# Side-chain swaps in a minibinder against a bacterial nucleotidyltransferase

The target is a bacterial nucleotidyltransferase, or possibly one domain of it.

Target sequence: MTDTIRNKKQIIELLKQNDQKIKSFGVSKIGLFGSFVKNIQNKNSDIDLIVEFEEGEKSYSKFINLAFFLEELLGRKVDLLTDKSLSPHLGHYILNETEYVPL

Starting minibinder, 94 residues: PSLLDRLRRAARAIRSPELRARGERLADDVEAWLAGRGVASAIELTRRALEIWLEWERENGAPPAADDPVAQVYRLVHLIVGRHFGFPPDPAFQ

The site centers on a target helix that presents Y60, F63, I64, A67 and F68, a largely hydrophobic surface. Target K58, S59 and S61 form a polar edge at one end, with E71 and K77 at the other. The binder meets this surface with its third and fourth helices and the loop that follows.

All structures and outcomes here are computed rather than measured. Each variant is compared with the parent sequence, the best design up to that point.

## I43->K

With I43->K, in helix 3, the binder is predicted to bind more tightly. The isoleucine rests against target I64, A67 and F68. Lysine still meets I64 and F68, and adds a salt bridge to target E71 and a hydrogen bond to the backbone of target V78. Its hydrocarbon stem and charged tip seem suited to this border between greasy and polar surface. Elsewhere, binder P88 gains contact with target K58, while binder E44 loses its salt bridge to target K77. The swap is carried forward.

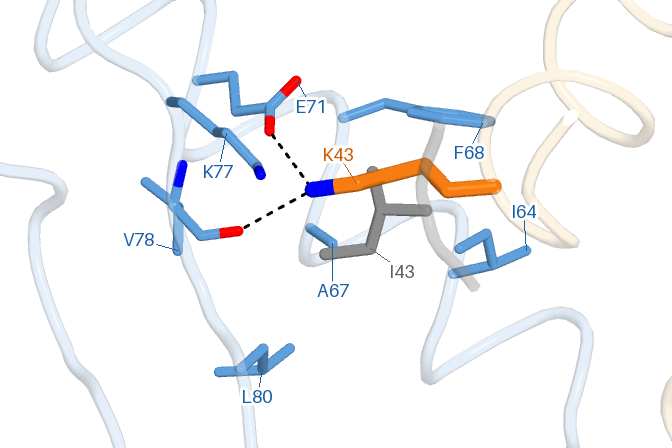
I43->K near target I64, F68, E71 and V78, with the old side chain gray, the new one orange and target residues blue. Throughout, dashed lines are the polar contacts of just the one model drawn; the text counts only contacts that most of the models share.

## K43->Y/R47->Y/F93->H

The variant K43->Y/R47->Y/F93->H is predicted to bind far more weakly. In the parent sequence, binder K43 and R47 both pair with target E71, and binder F93 touches target S61. Tyrosine cannot form those salt bridges, a plausible cause, but the variant has no reliable placement and the swaps cannot be judged separately.

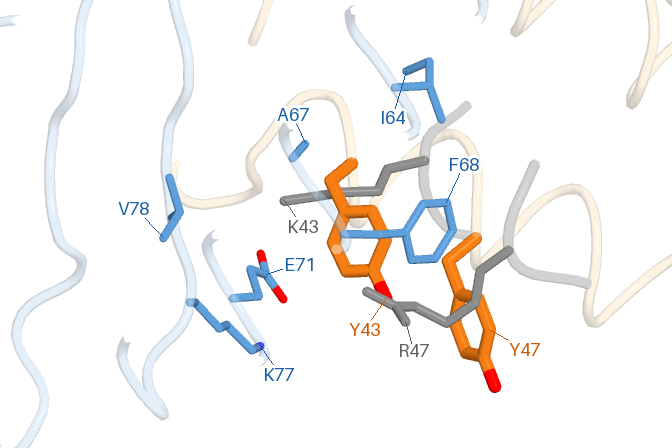
K43->Y and R47->Y beside target I64, F68 and E71.

## T46->I

On its own, T46->I makes predicted binding far weaker. This helix 3 threonine hydrogen-bonds to target Y60 while nestling against I64 and F68. Isoleucine is bulkier and lacks the hydroxyl, so the position may need something small and polar, although the new complex is too uncertain to confirm this.

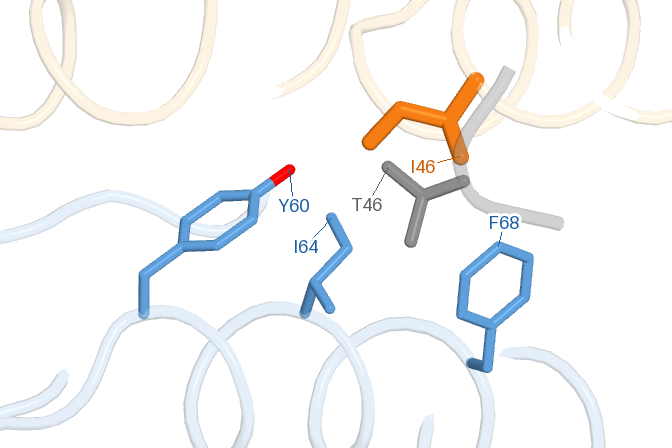
T46->I among target Y60, I64 and F68.

## P88->D

The loop swap P88->D gives a binder predicted to bind much more weakly. Proline lies against target K58, whereas aspartate only grazes K58 and S59, forming no salt bridge despite the opposite charge. Proline's rigid ring may help hold the loop in shape.

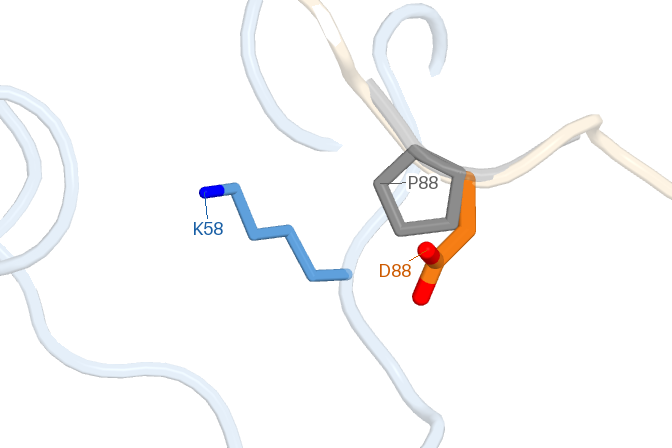
P88->D next to target K58.

## R47->Y/H78->W/D90->Q

Far weaker binding is predicted for R47->Y/H78->W/D90->Q. Each replaced residue makes a polar link: R47 to target E71, H78 in helix 4 to target S61, and D90 in the loop to target S59. Disturbing them together could explain the drop, but the variant's own contacts cannot be modelled dependably.

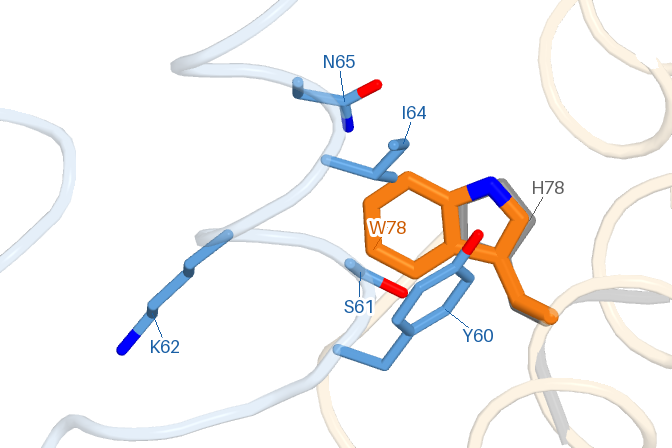
H78->W, overlaid on the parent's pose, near target Y60, S61 and I64.

## K43->Y/V81->T/F87->V

Carrying K43->Y/V81->T/F87->V, the binder is predicted to bind much more weakly. It gives up the lysine that pairs with target E71, puts a polar group where valine touches target Y60, and shrinks the loop side chain that spans target K58, S59, Y60 and F63. Any of these could matter, and no trustworthy arrangement emerges.

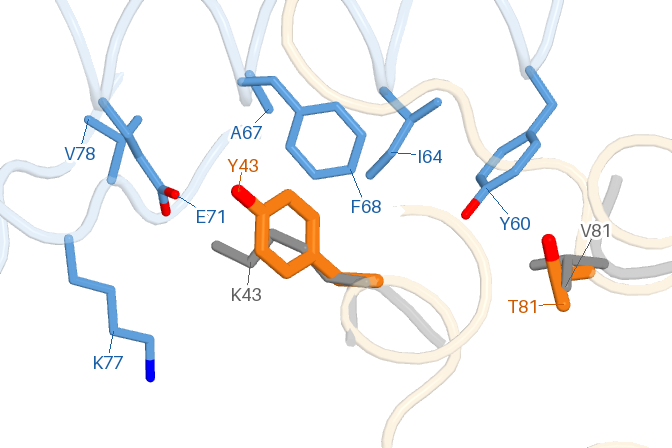
K43->Y and V81->T, overlaid on the parent's pose, with target Y60, F68 and E71.

## W53->R/H78->F/V81->F

The combination W53->R/H78->F/V81->F is predicted to bind more tightly. Binder F78 loses histidine's hydrogen bond to target S61, but still touches Y60 and S61 and now reaches I64. Binder F81 offers target Y60 a ring in place of valine, and binder F85 also comes into contact with it. Position 53 has no consistent contact before or after.

Fuller coverage of target Y60 is a reasonable explanation, though no single swap can take the credit. All three enter the parent sequence.

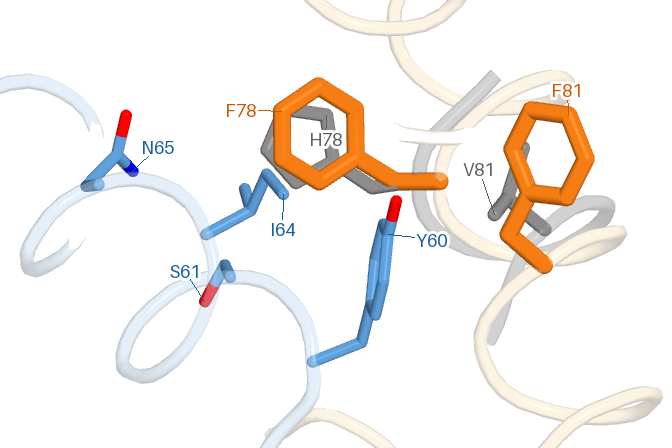
H78->F and V81->F beside target Y60, S61 and I64.

## A42->P/K43->L/E44->M

Predicted binding weakens sharply with A42->P/K43->L/E44->M. Leucine touches target A67, F68 and E71 but cannot make lysine's polar bonds. Binder P42 only brushes target Y60, as alanine does, and M44 scarcely reaches target K77. Binder T46 and L50 also lose target F68, and binder F85 loses target Y60, so perhaps proline disturbs helix 3 and shifts the fit.

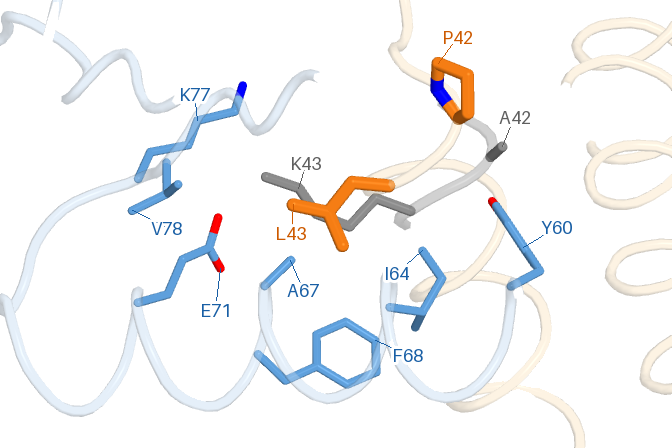
K43->L and A42->P near target Y60, A67, F68 and E71.

## K43->M/T46->S

The pair K43->M/T46->S leaves predicted binding about unchanged. Methionine forfeits the polar bonds but lies across target I64, A67, F68 and E71. Serine keeps the hydrogen bond to target Y60 while losing contact with I64 and F68. A charge at binder position 43 therefore appears dispensable here, possibly because a long, flexible chain compensates. The parent sequence stays as it is.

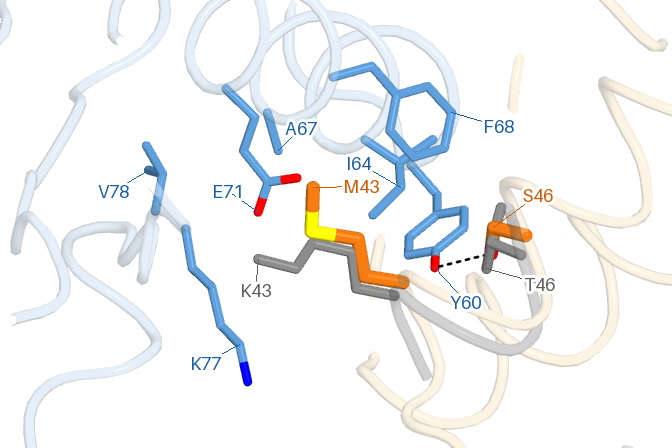
K43->M and T46->S with target Y60, I64, F68 and E71.

## K43->I/T46->D/F85->E

The variant K43->I/T46->D/F85->E is predicted to bind more weakly. Restoring isoleucine removes the links to target E71 and V78, undoing an earlier gain. Binder D46 still hydrogen-bonds to target Y60, but brings a charge next to hydrophobic I64 and F68. Binder E85 leaves target Y60 and only skims K84 and S85. Each swap may contribute.

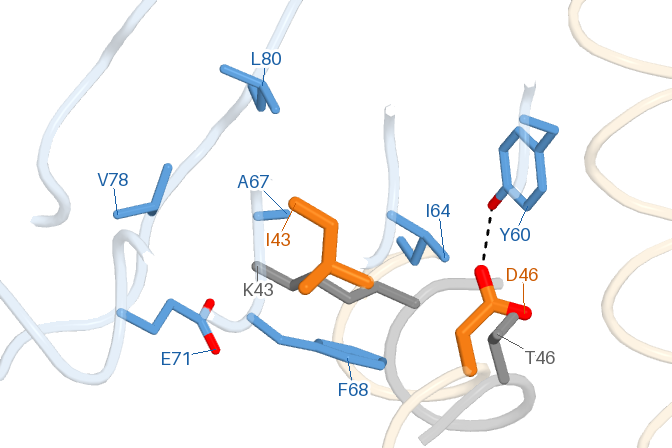
K43->I and T46->D near target Y60, I64, F68 and E71.

## F87->I

With F87->I alone, the binder is predicted to bind far more weakly. The phenylalanine sits against target K58, S59, Y60 and F63. The variant cannot be placed reliably, but a smaller, branched side chain probably fails to fill the space of a flat ring.

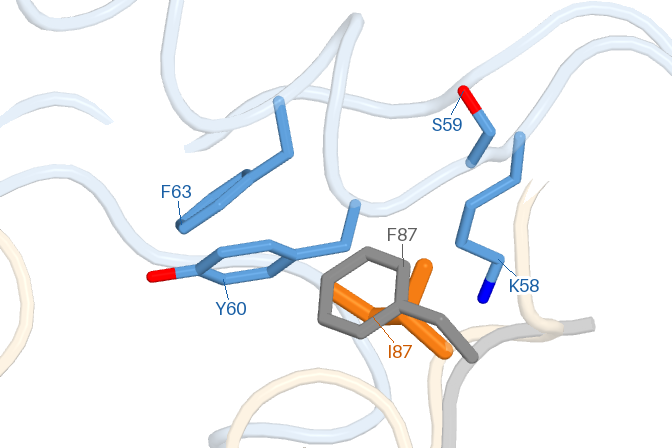
F87->I among target K58, S59, Y60 and F63.

## R47->V/P88->W

R47->V/P88->W brings a large loss in predicted binding. Binder R47 lies along target F68 and pairs with E71, a double role that short, neutral valine cannot fill. Tryptophan meanwhile replaces the rigid proline beside target K58. The resulting model is too uncertain to show which matters more.

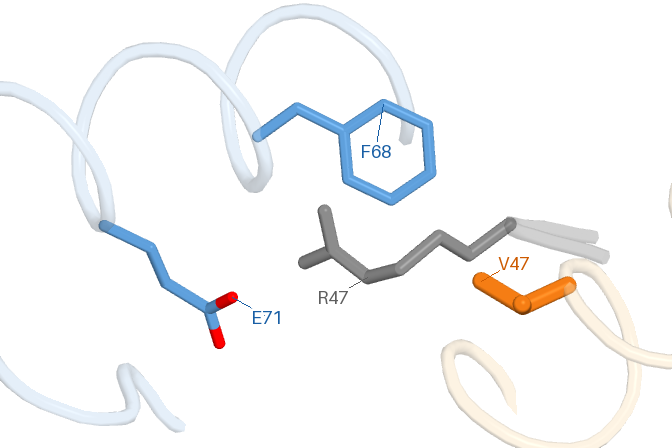
R47->V beside target F68 and E71.

## F78->H/F85->L

After F78->H/F85->L, the binder is predicted to bind more tightly. The restored histidine touches target Y60 and S61, without phenylalanine's reach to I64, and binder L85 meets target Y60 as F85 does. These contacts do not explain the gain, though the result suggests that F78 is not essential to the earlier improvement. Both swaps join the parent sequence.

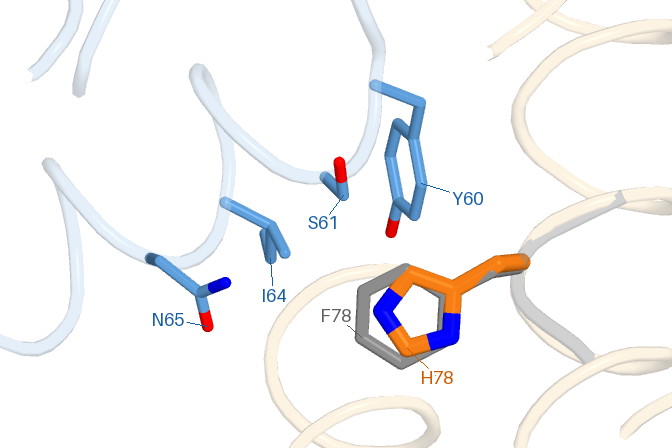
F78->H near target Y60, S61 and I64.

## K43->R/E44->W/R47->K

The variant K43->R/E44->W/R47->K is predicted to bind much more weakly. Binder R43 preserves the bonds to target E71 and V78. However, tryptophan removes E44's salt bridge to target K77, present again in this parent sequence, and finds no lasting contact. Binder K47 touches target F68 but no longer pairs with E71. The lost salt bridges are likely contributors: keeping a charge does not guarantee keeping its partner.

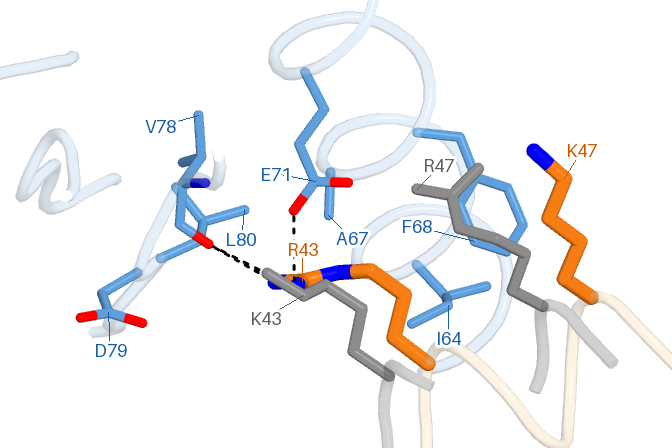
K43->R and R47->K with target F68, E71 and V78.

## P88->E

Weaker binding is predicted for P88->E. Glutamate keeps contact with target K58 and adds a backbone-to-backbone hydrogen bond with it. Elsewhere, binder L85 loses contact with target Y60 while binder T46 settles against it. As with aspartate, losing proline's stiffness may be the cost, here outweighing a new bond.

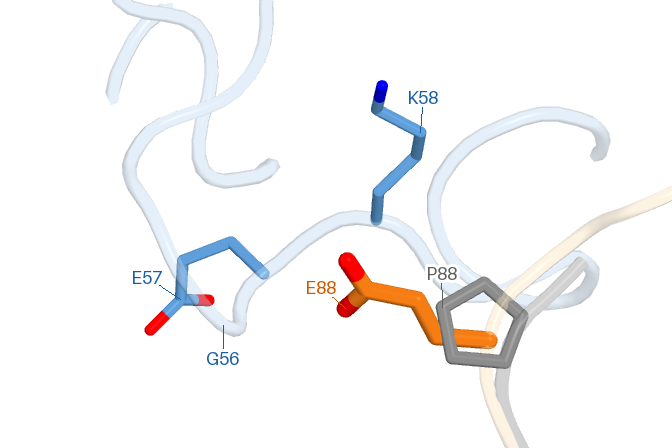
P88->E beside target G56, E57 and K58.

## R47->L/G82->K/P88->L

With R47->L/G82->K/P88->L, the binder is predicted to bind far more weakly. The swaps remove the arginine that pairs with target E71, replace the loop proline, and put a long side chain where glycine just reaches target Y60. Crowding or lost contacts could be responsible, but there is no dependable structure to check.

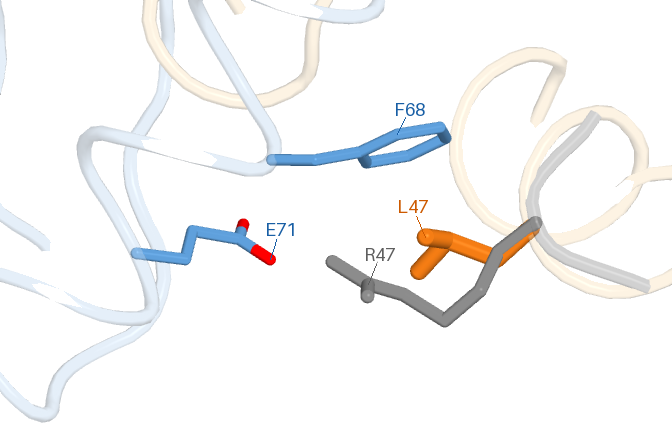
R47->L, overlaid on the parent's pose, with target F68 and E71.

## The resulting design

The best design overall is the variant made by F78->H/F85->L. It differs from the start by I43->K/W53->R/V81->F/F85->L and is predicted to bind far more tightly, with a confidently modelled interface.

Final sequence: PSLLDRLRRAARAIRSPELRARGERLADDVEAWLAGRGVASAKELTRRALEIRLEWERENGAPPAADDPVAQVYRLVHLIFGRHLGFPPDPAFQ

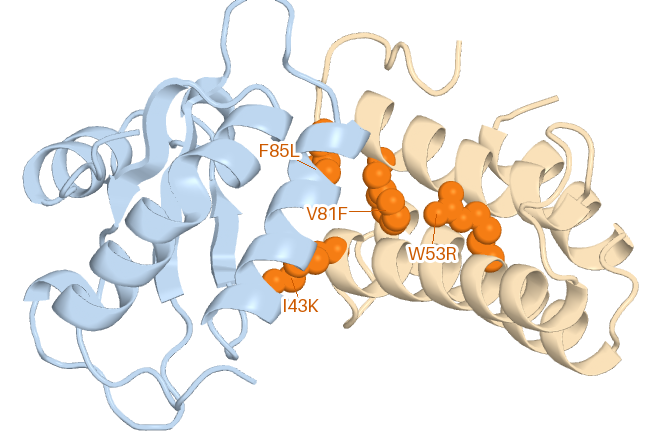
The whole final complex, with the target pale blue, the binder pale orange and side chains that differ from the start as orange spheres.

## What this target wants

On binder helix 3, the predictions favor long, positive side chains, K43 and R47, that cross target F68 to reach E71, with binder L50 adding hydrophobic contact and E44 pairing with target K77. Position 46 suits a small hydroxyl-bearing residue that bonds to target Y60; serine there is tolerated together with methionine at 43.

On helix 4 and the loop, they favor surrounding target Y60 with binder H78, hydrophobic F81 and L85, and aromatic F87. Binder P88 and D90 meet the target's polar edge from K58 to S61.

The clearest things to avoid are isoleucine at binder position 46 or 87 and an acidic residue at 88, each of which weakens predicted binding by itself. Replacing R47 or introducing proline at 42 also looks unfavorable, though that evidence comes only from combined swaps.